The target was the addiction module toxin RelE from Candidatus Saccharibacteria.

Target sequence: MSTGGRYLVQFDPYTKNHFIKSITKRYSSRQWQATRKSLEFVLEHIDQHILTDKARTIHASDVGRIVKLYFKIAGTKDSARGSGNRAIVFLDDTLHIARVLLVYSKKEICQPNETVKWQKVINEQFPEIMKKFPGR

Starting minibinder sequence: NELLDRLGEPEAEAEIRELGAQSMAAREALGEDPDEPLTEEERRRRDAEEDLEVAVLIRDKFGDDPASPEFQRKAKALLRKYMREYAAAQRAQ

Predicted complex (target, then binder):
Amino acid sequence: MSTGGRYLVQFDPYTKNHFIKSITKRYSSRQWQATRKSLEFVLEHIDQHILTDKARTIHASDVGRIVKLYFKIAGTKDSARGSGNRAIVFLDDTLHIARVLLVYSKKEICQPNETVKWQKVINEQFPEIMKKFPGR
Amino acid sequence: NELLDRLGEPEAEAEIRELGAQSMAAREALGEDPDEPLTEEERRRRDAEEDLEVAVLIRDKFGDDPASPEFQRKAKALLRKYMREYAAAQRAQ
């Protein structure tokens, strides 16, 4: 068996244009690239990591899951939860693709309504994905 | 026994070293604090989780059914060694 995660990890163009650009203005490219590689490793093996308190399943259906990850930027002292950094990921369990939809910080989304705001964004920007979770 | 011979090769050791670095960097990205004091129960749970992770990573890299249990034991031990080396190098910075 060749090397490779159980899931192919993809960052959606939306999150590259709206959140990753913001992150790379605040952190070095090296810090972000190291962080991205670590997130990809986690997501490639997501079923080995999903039961920790660092990842939470938000929605589930027979074809996939929406998962929220807490993370820190490489080389910083913040905790994953205390940093405010979050990733929202669609796991296509049929194709074994992990598609990162949002990467954000609470500093970029006005508190206290973070949950409402990111849910609004994914409903507006990814309606085809959200149709897969009708009981949401 | 071809898989045992591969463990002596520089390419196989480099692959296992990279797996160790990736695993430890992922723990850091998820906010794990290597210096956090652990209760005995927390330590046992973390050890069990690491044993599973190491087994899965070796299986995914080298396959489910290597020719012998000795291959699995040696590959996992080497992976743990590199994970500890990575952690020690991070503390020295």
């Amino acid at each position: 068996m060749s090397t490779g995660g159980r899931y192919l990890v993809q960052f959606d163009p939306y999150t590259k244009n709206h959140f990753i650009k913001s992150i790379t203005k605040r952190y070095s490219s090296r810090q972000w690239q190291a962080t991205r590689k670590s997130l990809e490793f986690v997501l490639e093996h997501i079923d080995q990591h999903i039961l920790t308190d660092k990842a939470r399943t938000i929605h589930a259906s027979d074809v996939g899951r929406i998962v929220k990850l807490y993370f820190k930027i490489a080389g910083t002292k913040d905790s994953a939860r205390g940093s405010g950094n979050r990733a929202i990921v669609f796991l296509d369990d049929t194709l074994h693709i992990a598609r990162v939809l949002l990467v954000y910080s609470k500093k970029e989304i006005c508190q206290p309504n973070e949950t409402v705001k990111w849910q609004k964004v994914i409903n507006e920007q990814f309606p085809e994905i959200m149709k897969k979770f009708p009981g949401r | 026994n071809e898989l045992l011979d591969r463990l002596g090769e520089p390419e196989a050791e480099a692959e296992i070293r990279e797996l160790g670095a990736q695993s430890m960097a992922a723990r850091e990205a998820l906010g794990e604090d290597p210096d956090e004091p652990l209760t005995e129960e927390e330590r046992r749970r973390r050890d069990a989780e690491e044993d599973l992770e190491v087994a899965v990573l070796i299986r995914d890299k080298f396959g489910d059914d290597p020719a012998s249990p000795e291959f699995q034991r040696k590959a996992k031990a080497l992976l743990r060694k590199y994970m500890r080396e990575y952690a020690a190098a991070q503390r020295a910075q």

All structures and outcomes here came from computation, and none was measured in an experiment.

## Design 1: positions 28 and 31

The first design combined E to T at position 28, in the binder's second helix, with G to M at position 31, in the following loop. It was expected to be a much weaker binder than the start, which remained the baseline. E28 had only grazed target K72, and G31 target A80. With both replaced, no reliable pose emerged, and neither swap could be blamed alone.

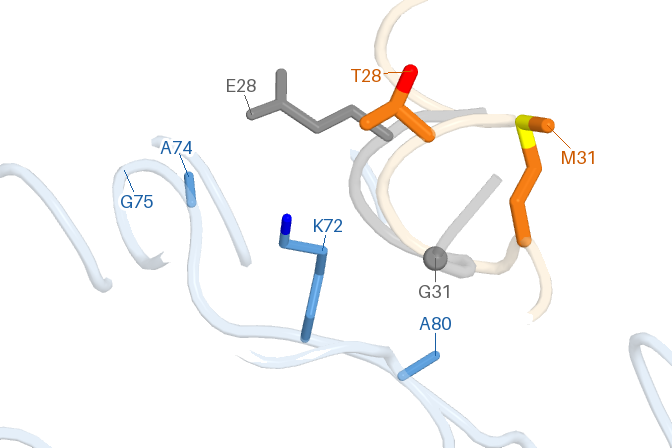
The swaps G to M at position 31 and E to T at position 28, with old side chains gray, new ones orange, and target K72, A74, G75 and A80 blue. Here and below, any dashes link polar atoms that lie close in one sampled model; some don't hold up in repeat predictions, and the text doesn't count them.

## Design 2: positions 30 and 52

Pairing L to I at position 30, in helix 2, with L to R at position 52, in helix 3, was expected to give a stronger binder, and both swaps entered the baseline. I30 rested against target V42 and K54, as leucine had. Position 52 lost its faint touch on target Q48 and found no lasting partner. The binder shifted, bringing its A26 against target F41, so the gain may have come from the overall fit.

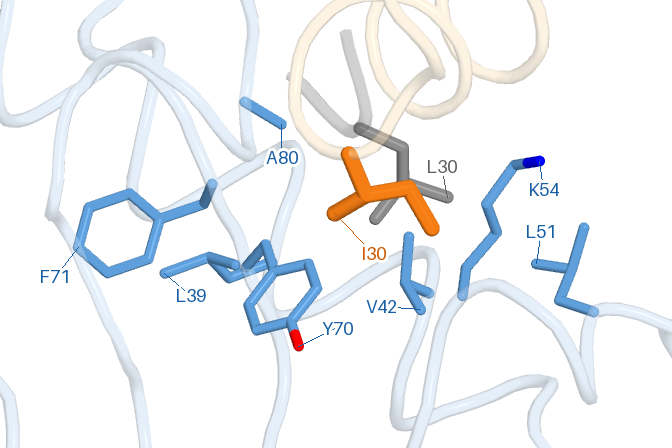
L to I at position 30, with target L39, V42, L51, K54, Y70, F71 and A80.

## Design 3: position 29

With A to L at position 29, near the end of helix 2, the design was expected to be a much stronger binder. Alanine had offered a backbone hydrogen bond to target K72. Leucine kept it and also nestled among target T35, S38, L39, F71 and A74, probably filling a largely nonpolar pocket that a methyl group could not. The pose moved too, setting binder I30 against target H49 and binder E49 against target T52. This became the baseline.

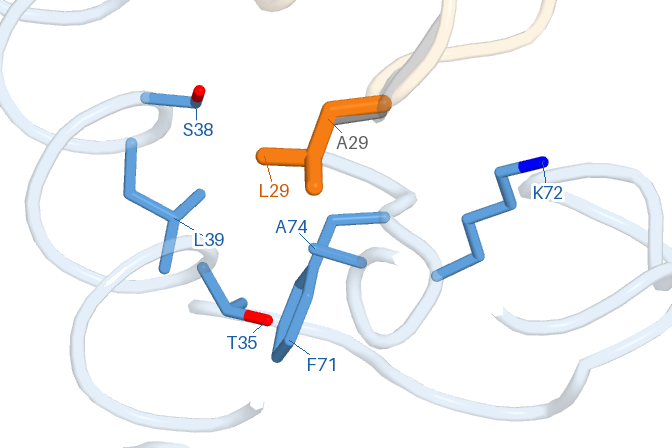
A to L at position 29, with target T35, S38, L39, F71, K72 and A74.

## Design 4: position 19

Swapping L to M at position 19, in helix 2, was expected to make a far weaker binder. L19 had leaned on target F41, whereas methionine held no consistent contact. Both are hydrophobic, so leucine's branched, less flexible shape probably suited the aromatic ring better. Leucine stayed.

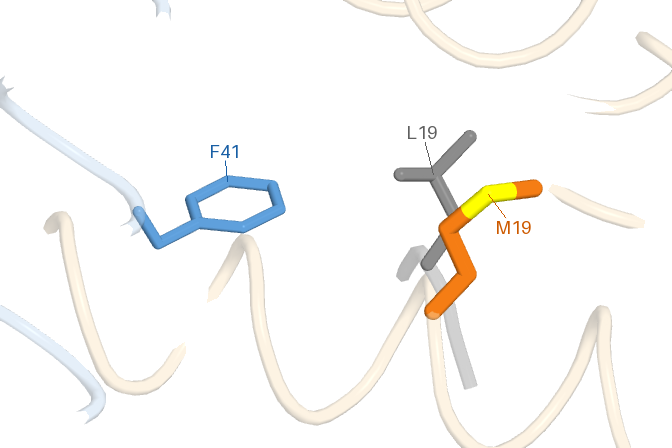
L to M at position 19, with target F41.

## Design 5: position 52

The reversal R to L at position 52 was expected to leave binding about as strong as before, and the baseline kept arginine. R52 had brushed target Q48, L51 and T52, while leucine brushed only L51. Such marginal contacts apparently counted for little.

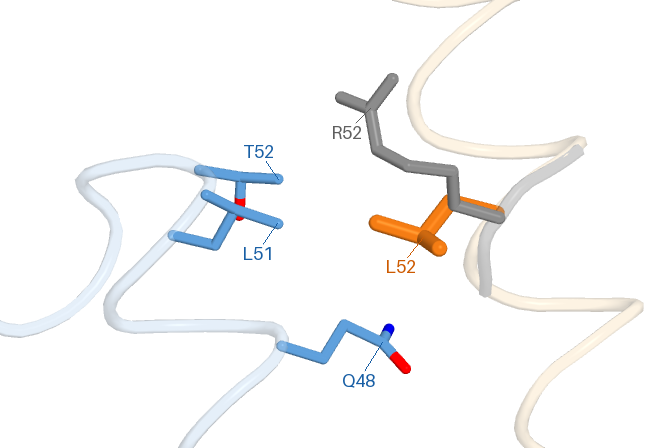
R to L at position 52, with target Q48, L51 and T52.

## Design 6: position 29

Next came L to F at position 29, expected to be a much weaker binder than the baseline. Phenylalanine kept the backbone bond to target K72 and the contacts with T35, S38, L39 and F71, trading A74 for V42. Such similar contacts did not explain the drop, though the rigid ring may have been too bulky for the pocket. The swap was discarded.

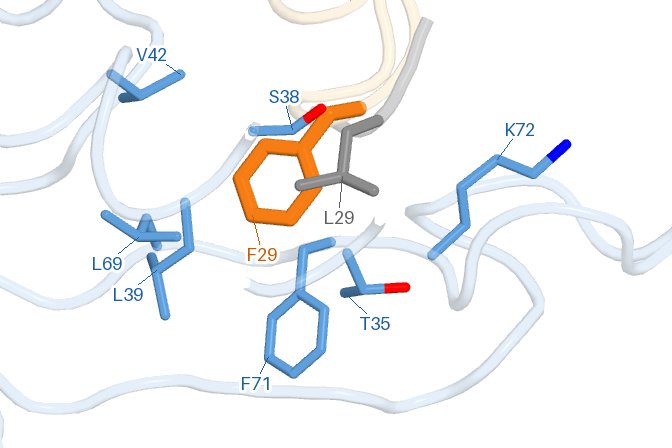
L to F at position 29, with target T35, S38, L39, V42, L69, F71 and K72.

## Design 7: position 19

The design carrying L to E at position 19 was expected to be a far weaker binder and was set aside. Leucine had covered target F41, but with glutamate the binder could not be placed reliably. A carboxylate is costly to strip of water, which plausibly made it a poor partner for that ring.

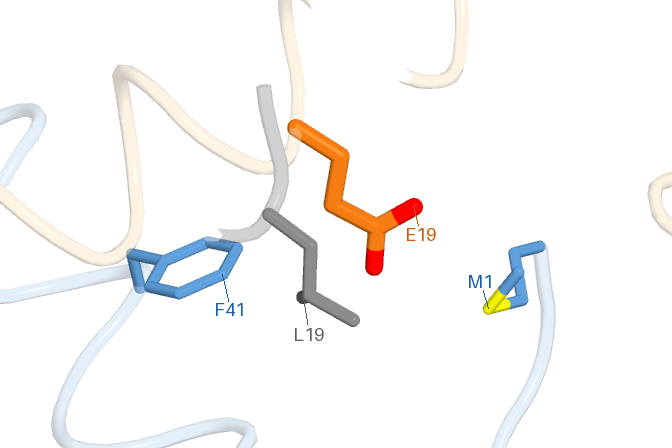
L to E at position 19, with target M1 and F41.

## Design 8: position 49

Changing E to A at position 49, in helix 3, was expected to yield a much weaker binder. Glutamate had lain against target T52, while alanine only skimmed target H49. The binder also moved, and its I30 lost contact with target H49. The longer side chain seemed to help hold the binder in position, and it was retained.

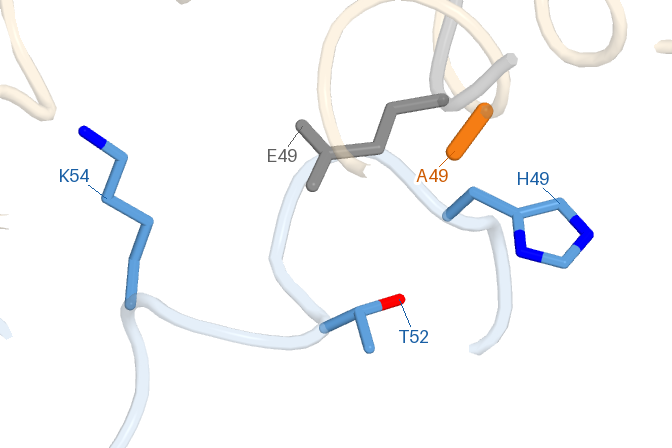
E to A at position 49, with target H49, T52 and K54.

## Design 9: position 30

After I to L at position 30, the design was expected to be neither a stronger nor a weaker binder, so isoleucine stayed. Leucine still met target V42, H49 and K54 but missed L69, and binder L29 lost target A74. Those contacts therefore looked dispensable. Each swap from design 2 had now been undone separately with little effect, leaving neither with clear credit for that gain.

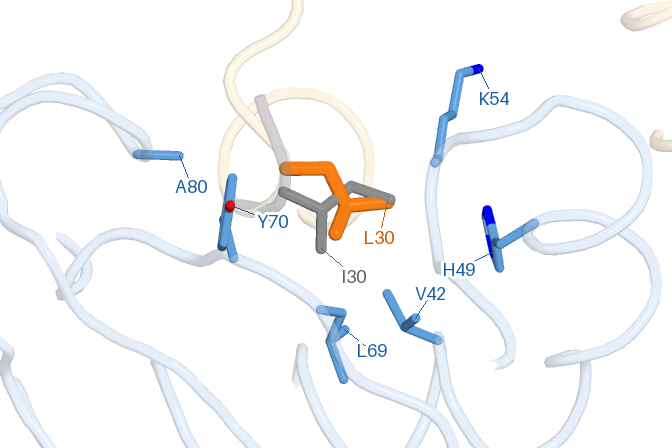
I to L at position 30, with target V42, H49, K54, L69, Y70 and A80.

## Design 10: position 52

The swap R to K at position 52 was expected to produce a weaker binder and was not kept. Of arginine's light contacts with target Q48, L51 and T52, lysine preserved only Q48. The contacts did not explain this well, and neither did a need for positive charge, since neutral leucine had matched arginine.

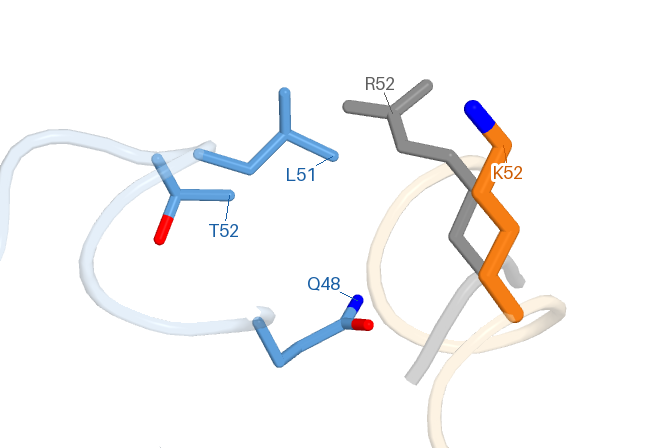
R to K at position 52, with target Q48, L51 and T52.

## Design 11: positions 28 and 56

Together, E to R at position 28 and V to R at position 56, in helix 3, were expected to make a much weaker binder. R28 put a positive charge near target K72, which glutamate had lightly touched. R56 pressed on target Q48, where valine had only grazed H45 and Q48, and binder L29 gained packing against K72. Charge repulsion was a plausible cause, but the swaps were not tested separately. Both were dropped.

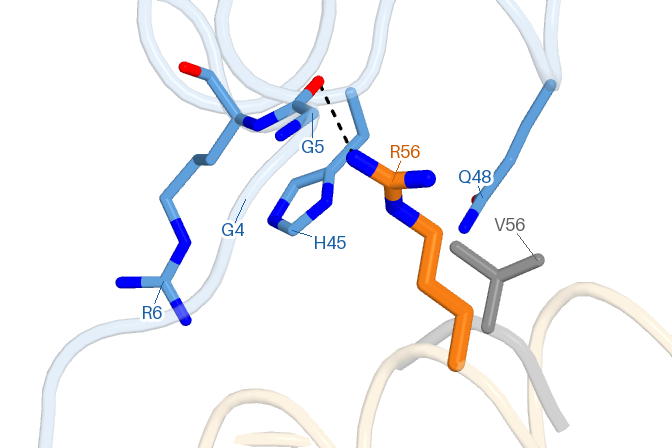
V to R at position 56, with target G4, G5, R6, H45 and Q48.

## Design 12: position 22

With Q to I at position 22, in helix 2, a far weaker binder was expected, and the baseline stood. Glutamine had rested on target F41, whereas the isoleucine design had no dependable pose. Branching close to the backbone or the loss of the polar tip may have hurt, but there were no new contacts to judge by.

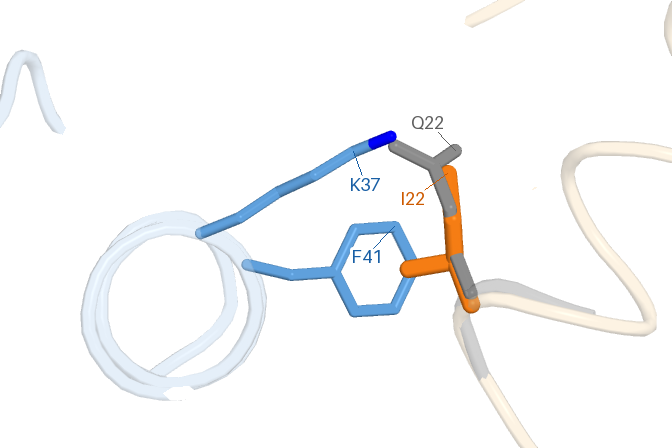
Q to I at position 22, laid onto the earlier design's pose, with target K37 and F41.

## Design 13: position 53

Introducing E to M at position 53, in helix 3, was expected to give a stronger binder. Glutamate had hardly reached target Q48, while methionine settled against it. A flexible, uncharged side chain could probably cover that glutamine without the cost of burying a charge. M53 joined the baseline.

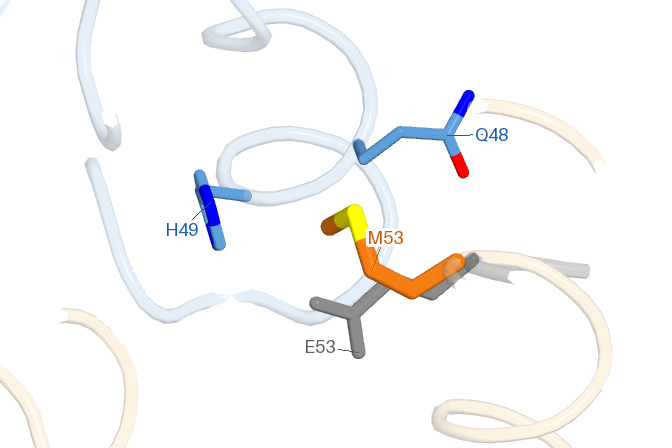
E to M at position 53, with target Q48 and H49.

## Design 14: position 29

This design made the swap L to M at position 29 and was expected to be a weaker binder. Methionine kept leucine's contacts with target T35, S38, L39 and F71 and the backbone bond to K72, and added packing on K72. However, binder G31 lost a backbone hydrogen bond to target A80, suggesting that the longer side chain disturbed the neighbouring loop. L29 remained.

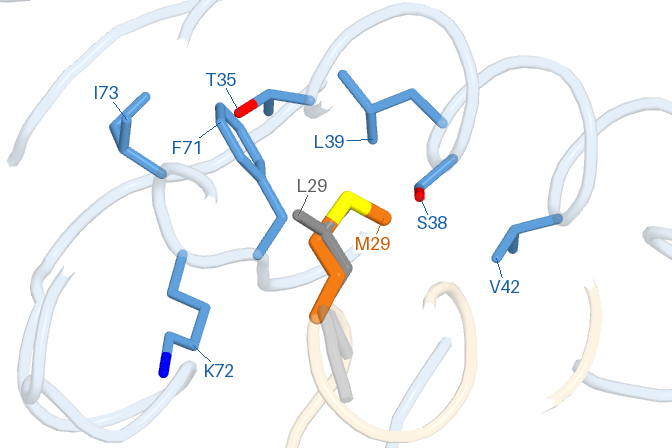
L to M at position 29, with target T35, S38, L39, V42, F71, K72 and I73.

## Design 15: position 31

In the loop, G to F at position 31 was expected to result in a much weaker binder, so glycine was kept. In place of glycine's backbone bond to target A80, phenylalanine lay against target V42, H49 and K54. Binder A26, I30 and M53 picked up target S38, L39 and H45 respectively, but binder L29 lost T35, L39 and F71. The new contacts apparently could not make up for unseating that leucine and the loop.

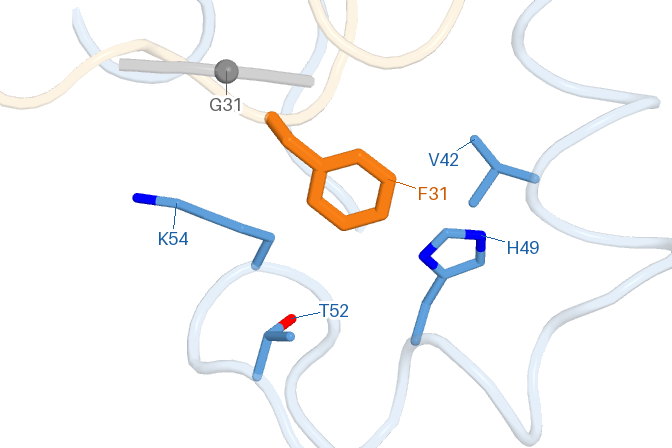
G to F at position 31, with target V42, H49, T52 and K54.

## Design 16: position 29

Swapping L to H at position 29 gave a design expected to be a far weaker binder, and the baseline was unchanged. Histidine kept the backbone bond to target K72, hydrogen-bonded to S38 and sat against S38, K72 and A74, but gave up T35, L39 and F71. Binder I30 traded target H49 and K54 for S38, L39 and F71, and binder L19 lost target F41. The polar ring seemed to avoid the pocket's nonpolar part, rearranging the interface around it.

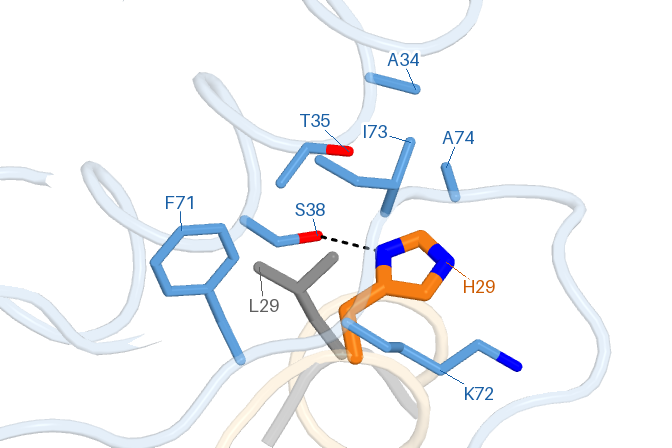
L to H at position 29, with target A34, T35, S38, F71, K72, I73 and A74.

## What the predictions favored

Design 13 was the best overall and was expected to be a much stronger binder than the start. It carried A to L at position 29, L to I at position 30, L to R at position 52 and E to M at position 53.

Final sequence: NELLDRLGEPEAEAEIRELGAQSMAARELIGEDPDEPLTEEERRRRDAEEDRMVAVLIRDKFGDDPASPEFQRKAKALLRKYMREYAAAQRAQ

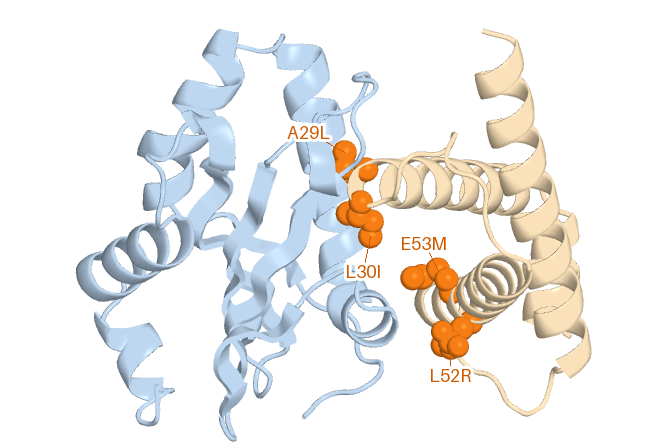
The whole final complex, with the target pale blue, the binder pale orange and side chains that differ from the start as orange spheres.

On binder helix 2, the predictions favored leucine at position 29, seated among target T35, S38, L39 and F71 with its backbone bonded to K72. Position 30 accepted isoleucine or leucine against target V42, H49 and K54, and glycine suited position 31, where the backbone bonded to target A80. Binder L19, Q22, S23 and A26 gathered around target F41, while binder E18 formed a salt bridge with target K37.

On helix 3, they favored glutamate at position 49, which in the final model met target T52 and paired with K54, and methionine at position 53 against target Q48. Position 52, beside target L51, did about equally well with arginine or leucine and worse with lysine. Binder V56, L57 and D60 completed this face across target Q48, F41, H45 and R6, though none was varied alone.

The predictions argued against alanine, methionine or a ring at position 29, bulk at 31, methionine or glutamate at 19, isoleucine at 22 and alanine at 49. A positive charge near target K72 was suspect too, on less direct evidence. Overall, they favored side chains that filled available space while leaving the leucine pocket, the loop's backbone bond and the cover over target F41 intact.